Engineer: The target is the antitoxin Xre/MbcA/ParS toxin-binding domain-containing protein from an unclassified Phenylobacterium, possibly just one domain of it.

Its sequence is: MAGLEASILRQSDMLSGDGFGQLAGLGPAELDRRRLAREVLAFEVGPDCIRAPMWQVAADRSLLPGLPRLFELLGDDPWAVYLFLTTPHPDFGWGAPLESLRRGITAPVLAAAEGLEPNK

Our 66-residue minibinder starts as: DVEEEIEELLKEAGVSPDDPELYKKFKEALVFYGWFFKKNGFSKKEFKAYLKKMKKKIKKYVKKNQ

Modelled complex:
């Protein structure tokens, strides 16, 4: 496992599946459905064991908008999605795209992700 | 080699090592873009061209925020 990935997974904002479900108001079956639909960003760390960043859940318990499209743009790779959202980007004043997405500002975030595709 | 190139880029863009949070911010961003470019098959030449563009953007940001 890459050292960066391991470090990220140990952070306190990486909730277990049960912890994330409690935060988001999602039972286990609904969490699984949303995760498979790429509506929830999660990392599989073992059999039936996930970690999910708590920052994708808003105070009103809504989830991040545009996440399924973002997965498509970044190769259906949870790590690429995570790192893109948390990495300072010039189009966001060298802030993280995540902040815009959490505020419901979706189109500029998707456009920035489109700009990273090597064959386009 | 790549780490050395990133550190020289930050120096040329005016990012001081004495501002550790700003230095970390840009270094982490450039490391991610390097990883992402490698994952998606970009050549070393293409990555270096991207770094040139980033240096200009970082330099502009640093001037604006001094």
């Amino acid at each position: 496992m890459a050292g960066l990935e391991a470090s990220i997974l140990r952070q306190s904002d990486m909730l277990s599946g049960d912890g994330f479900g409690q935060l988001a108001g999602l039972g286990p079956a609904e969490l699984d459905r949303r995760r498979l639909a790429r509506e929830v960003l999660a990392f599989e760390v073992g059999p039936d064991c996930i970690r999910a960043p708590m920052w994708q859940v808003a105070a009103d318990r809504s989830l991040l908008p545009g996440l399924p499209r973002l997965f498509e743009l970044l190769g259906d790779d949870p790590w690429a999605v995570y790192l893109f959202l948390t990495t300072p980007h010039p189009d966001f004043g060298w802030g993280a795209p995540l902040e815009s997405l959490r505020r419901g500002i979706t189109a500029p975030v998707l456009a920035a992700a489109e700009g990273l595709e090597p064959n386009k | 080699d790549v780490e050395e190139e990133i550190e020289e880029l930050l120096k040329e863009a005016g990012v001081s090592p004495d501002d550790p949070e700003l230095y970390k911010k840009f270094k982490e961003a450039l490391v991610f873009y390097g990883w992402f470019f490698k994952k998606n098959g970009f050549s070393k030449k293409e990555f270096k061209a991207y770094l040139k563009k980033m240096k200009k953007k970082i330099k502009k940001y640093v001037k604006k925020n001094q």

What is the site like?

Analyst: It combines a helical, largely hydrophobic surface, including target Leu74, Ala80, Leu83, Phe84 and Leu116, with loops carrying Asp77, Pro88, Pro90, Trp94 and Pro118. The binder meets it mainly through helices 2 and 3. All structures and binding effects here are computed, not measured.

Engineer: The first candidate is F36P. In helix 2, Phe36 rests against target Leu74 and Leu116.

Analyst: Predicted binding is reduced, and no reliable pose emerges. Proline probably disturbs the helix as well as removing the aromatic ring.

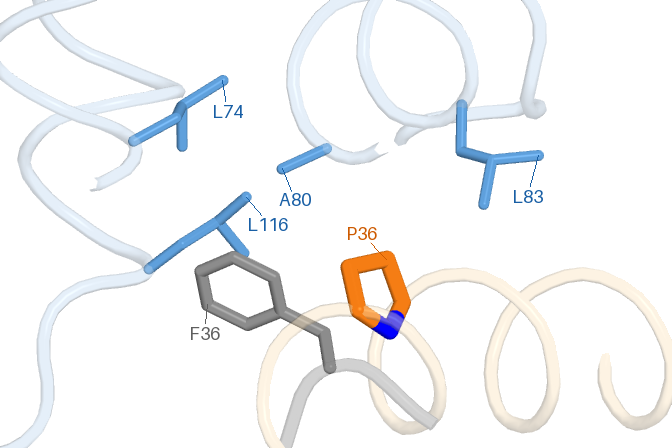
F36P near target Leu74 and Leu116, with the old side chain gray, the new one orange and target residues blue. The close-ups each come from a single predicted structure, whose polar contacts are dashed; some don't hold up in repeat predictions, and the text doesn't count them.

Engineer: What about Y33L+F36V? Alongside Phe36, binder Tyr33 touches target Thr87, His89 and Leu116 and hydrogen-bonds to the Pro88 backbone.

Analyst: Predicted affinity decreases, with the binder's placement uncertain. Shrinking two aromatics may leave too little surface for packing.

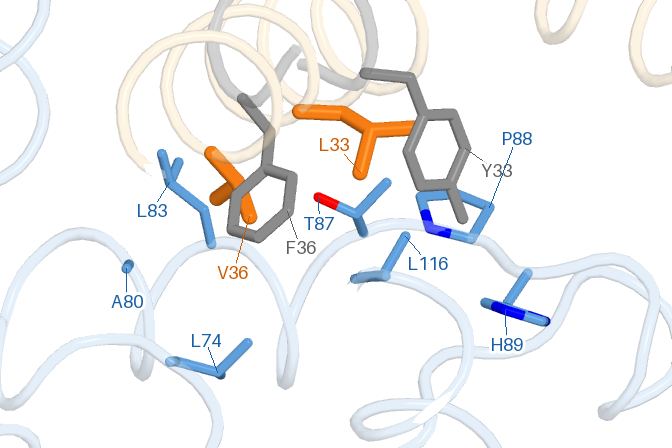
Y33L+F36V near target Leu74, Thr87, Pro88 and Leu116.

Engineer: In helix 3, K57I replaces a lysine lying against target Pro90.

Analyst: Predicted binding is reduced. No dependable pose shows why, though branched isoleucine may suit this spot less than a long, flexible chain.

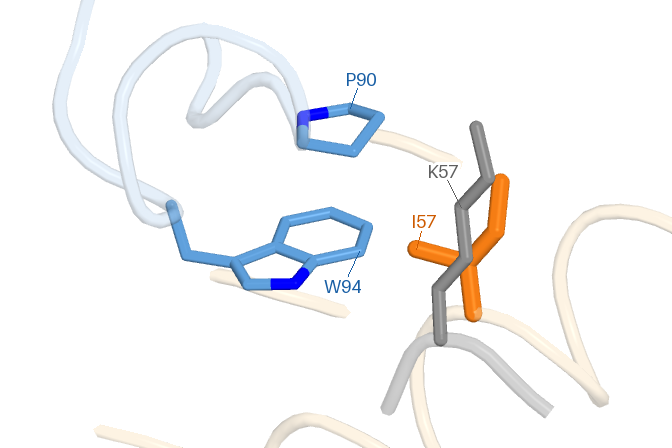
K57I near target Pro90 and Trp94.

Engineer: And Y50K? Tyr50, also in helix 3, has no consistent contact with the target.

Analyst: Predicted affinity increases, making this the incumbent, our running best. Lys50 hydrogen-bonds to the backbone of target Gly115 and Lys120, plausibly because its flexible chain brings an amine within reach of carbonyls.

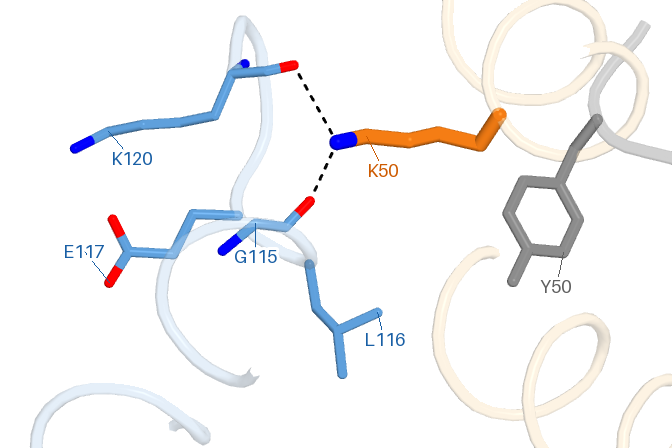
Y50K near target Gly115 and Lys120.

Engineer: Building on that, K25R+F26N changes two helix 2 residues. Lys25 touches target Pro88 and bonds to the Trp94 backbone, while Phe26 leans on Trp94.

Analyst: Predicted binding is sharply reduced, without a trustworthy pose. Losing both original partners of that tryptophan is a likely cause.

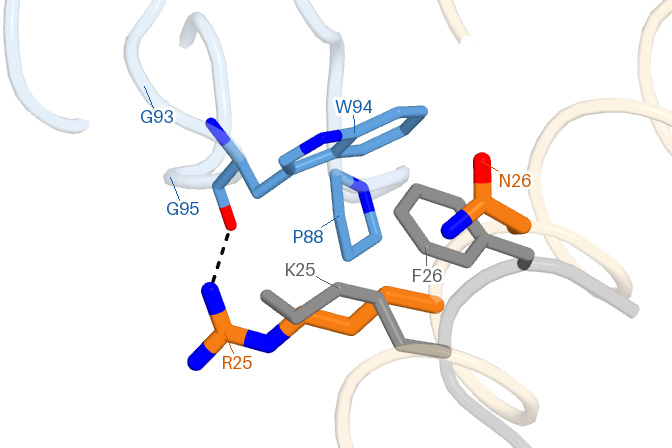
K25R+F26N near target Pro88 and Trp94.

Engineer: F26M+F32R alters that same Trp94 contact, plus Phe32, which sits against target Leu83, Phe84 and Thr87.

Analyst: Predicted affinity decreases. Met26 still reaches Trp94. Arg32 keeps Thr87 and bonds to target Thr86 but leaves Leu83 and Phe84, a hydrophobic patch probably ill suited to a charge.

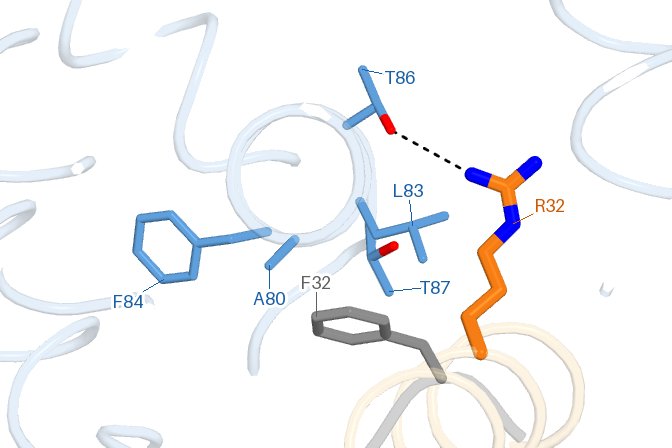
F32R near target Leu83, Phe84, Thr86 and Thr87.

Engineer: How does K39R+K50E fare? Lys39, in helix 2, forms a salt bridge with target Asp77, and Lys50 has its backbone bonds.

Analyst: Predicted binding is essentially unchanged, so the incumbent stays. Arg39 preserves the bridge, while Glu50 loses contact. The Lys50 bonds may therefore be dispensable, unless arginine compensates.

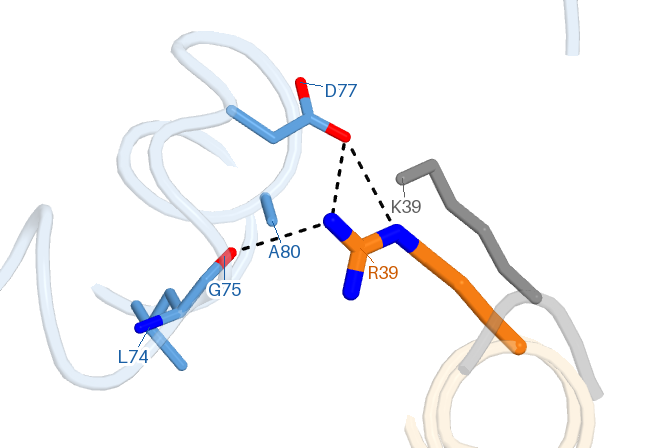
K39R near target Asp77.

Engineer: Consider E28K+F36Y. Glu28, in helix 2, makes no lasting contact, and Phe36 currently touches target Leu74, Ala80 and Leu116.

Analyst: Predicted binding is greatly improved, and this becomes the incumbent. Lys28 bonds to the target Thr86 backbone and meets Pro88, while Tyr36 keeps all three contacts. Binder Tyr33 loses its hold on target Thr87, Pro88 and His89. Adding a bond while preserving the ring may explain the gain, but neither mutation is isolated.

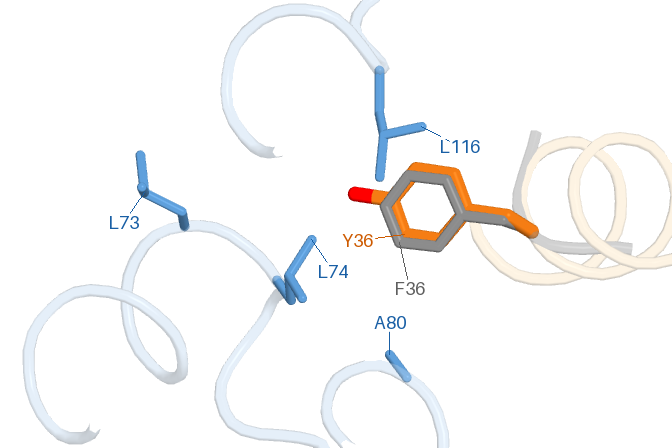
F36Y near target Leu74, Ala80 and Leu116.

Engineer: Then comes K25F+F42L. Lys25 lies against target Pro88 and Trp94, bonding to the latter's backbone, and loop residue Phe42 touches target Pro118.

Analyst: Predicted affinity decreases steeply. Both replacements keep their packing partners, but the Trp94 bond disappears, as do binder Lys28's contacts. Hydrophobic contact seems a poor substitute for those bonds.

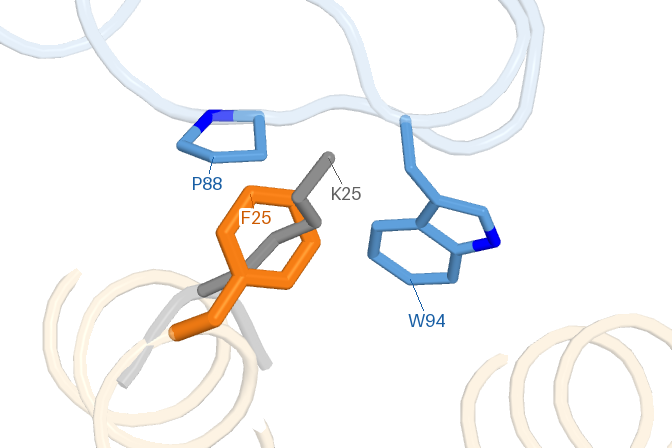
K25F near target Pro88 and Trp94.

Engineer: What of Y36L alone, replacing the ring against target Leu74, Ala80 and Leu116?

Analyst: Predicted binding is strongly reduced. Leu36 retains both leucines but misses Ala80, and binder Trp35 loses target Trp79. An aromatic ring apparently fills this space better.

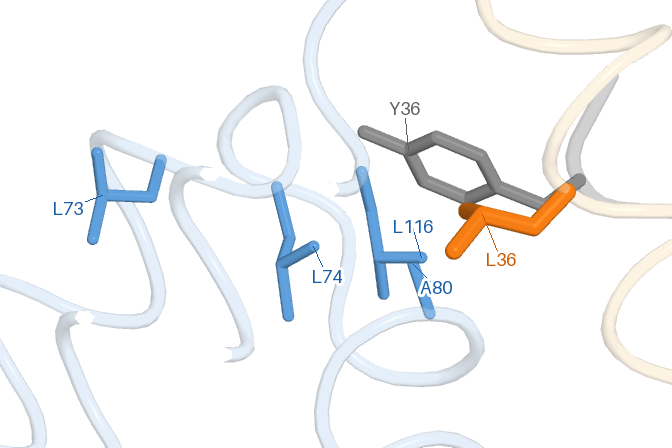
Y36L near target Leu74, Ala80 and Leu116.

Engineer: In F32W+E46D, the outgoing Phe32 contacts target Leu83, Phe84, Thr87 and Leu116, and Glu46, in helix 3, touches target Pro118.

Analyst: There is a large decrease in predicted affinity. Trp32 keeps the same partners, while Asp46 only grazes Pro118. The larger ring might fit awkwardly, but the contacts do not explain so big a drop.

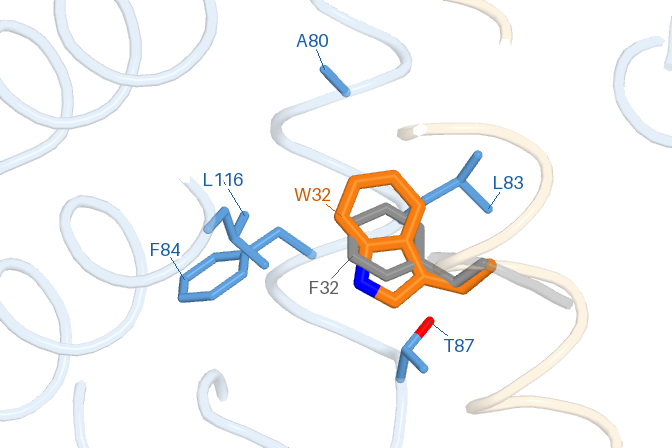
F32W near target Leu83, Phe84, Thr87 and Leu116.

Engineer: K50Y+M54V? In helix 3, Lys50 bonds to the target Gly115 backbone, and Met54 spans target Pro90 and Trp94.

Analyst: Predicted binding is reduced. Tyr50 merely brushes Gly115 and Leu116, and Val54 hardly reaches Trp94. The tyrosine result fits the earlier gain from replacing it, and valine is probably too short.

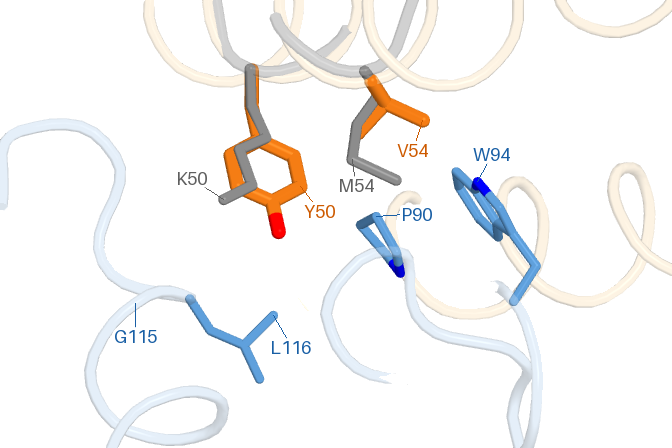
K50Y+M54V near target Pro90, Trp94, Gly115 and Leu116.

Engineer: F26Y+F37V changes helix 2 phenylalanines touching target Trp94 and Pro118, respectively.

Analyst: Predicted affinity decreases substantially. Tyr26 stays on Trp94, but Val37 loses contact. Uncovering Pro118 may be costly, though the added hydroxyl could also matter.

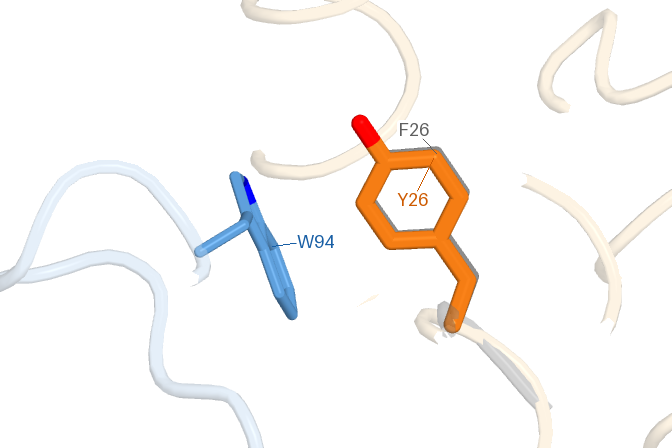
F26Y near target Trp94.

Engineer: F26V+Y36V puts valines where rings meet target Trp94 and the Leu74, Ala80 and Leu116 patch.

Analyst: Predicted binding is heavily reduced, and no convincing pose remains. Valine is small and favors helices less, so both packing and fold may suffer.

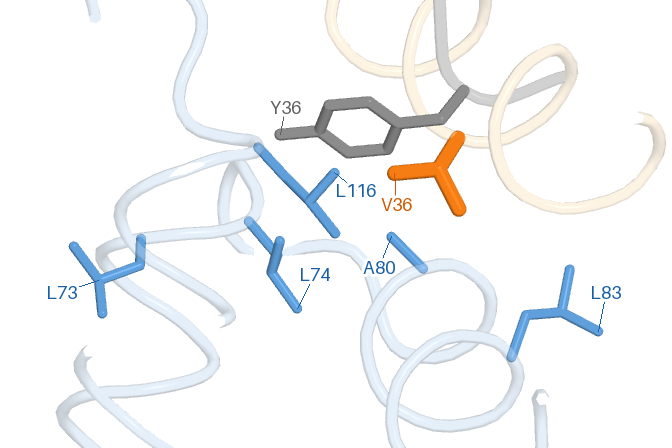
Y36V near target Leu74, Ala80 and Leu116.

Engineer: Take K28Y+M54I. Lys28 bonds to the target Thr86 backbone and touches Pro88, while Met54 covers target Pro90 and Trp94.

Analyst: Predicted affinity decreases. Tyr28 bonds to Thr86 and contacts Thr87 but leaves Pro88, and Ile54 only skims Trp94. As with valine, a branched residue seems to lack methionine's reach.

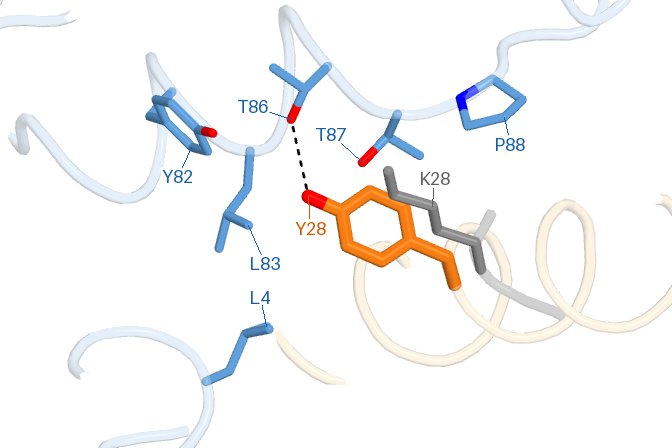
K28Y near target Thr86, Thr87 and Pro88.

Engineer: K25R+M54Y replaces that methionine too, along with the lysine that touches target Pro88 and Trp94 and bonds to the Trp94 backbone.

Analyst: Here predicted binding is reduced. Arg25 keeps the packing without the bond, and Tyr54 touches only Pro90. Both changes plausibly loosen the hold on Trp94.

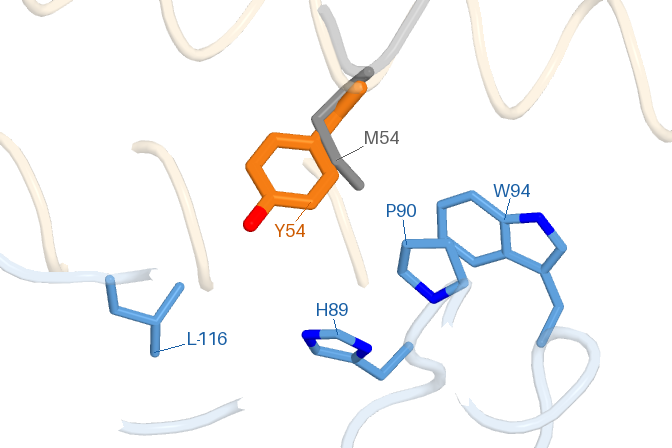
M54Y near target Pro90 and Trp94.

Engineer: What happens with F42M+K50A? Phe42 rests on target Pro118, and Lys50 bonds to the target Gly115 backbone.

Analyst: Predicted affinity decreases. Neither replacement maintains contact, which probably leaves the target's C-terminal stretch less well held.

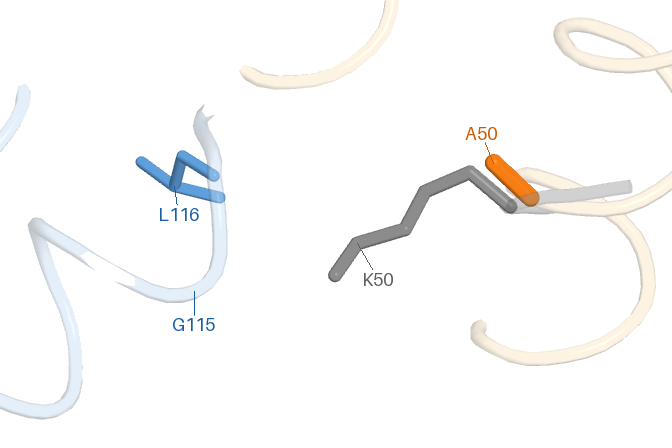
K50A near target Gly115 and Leu116.

Engineer: F26R+K39R changes the ring on target Trp94 and the lysine paired with target Asp77.

Analyst: Predicted binding is reduced, and the binder shifts. Arg26 still meets Trp94, and Arg39 bridges to target Glu5 as well as Asp77, but binder Lys28 and Lys50 lose their bonds. Since K39R appeared earlier without a net loss, Arg26 is the likelier cause.

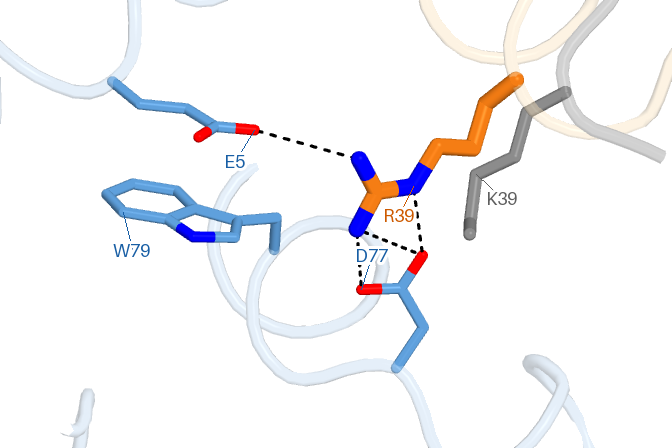
K39R near target Glu5 and Asp77.

Engineer: And Y33Q+E46D? Tyr33 now touches only target Leu116, and Glu46 lies against target Pro118.

Analyst: Predicted affinity increases, giving a new incumbent. Gln33 bonds to the Leu116 backbone, Asp46 keeps Pro118, and binder Tyr36 gains a hydrogen bond to target Glu117. Glutamine's amide may suit this spot better than an underused ring. The result also points to Trp32 as the likelier problem in F32W+E46D.

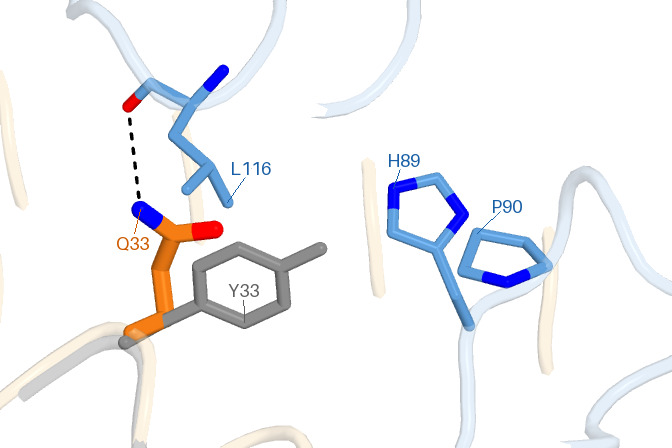
Y33Q near target His89, Pro90 and Leu116.

Engineer: Which design is best overall?

Analyst: That last candidate, carrying E28K+Y33Q+F36Y+E46D+Y50K. Its predicted binding is greatly improved over the start, with a confidently modelled interface.

Its sequence is: DVEEEIEELLKEAGVSPDDPELYKKFKKALVFQGWYFKKNGFSKKDFKAKLKKMKKKIKKYVKKNQ

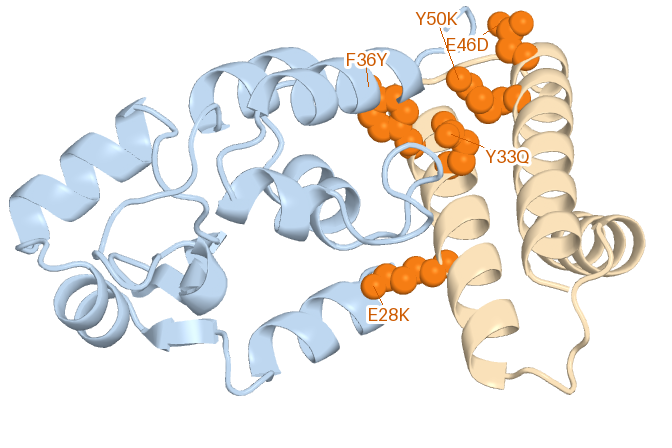
The final complex, with the target pale blue, the binder pale orange and side chains that differ from the start as orange spheres.

Engineer: So what does this target want from a binder?

Analyst: The predictions favor an aromatic core on helix 2: Phe32 against target Leu83 and Phe84, Trp35 beside it, and Tyr36 against target Leu74 and Leu116. They favor surrounding target Trp94 with binder Phe26, Met54, Ile58 and Tyr61, covering target Pro118 with Phe37 and Phe42, and keeping Lys57 on target Pro90.

Around that core, they favor long polar side chains that reach the target's backbone, namely binder Lys25, Lys28, Gln33 and, less certainly, Lys50, plus a positive charge at 39 facing target Asp77.

They disfavor proline or aliphatic residues at 36, isoleucine at 57 and, more tentatively, arginine or tryptophan at 32, branched residues at 54, and replacing Lys25 or Phe26. Those tentative lessons come from paired mutations, and Trp35, Ile58 and Tyr61 are supported only by their modelled contacts.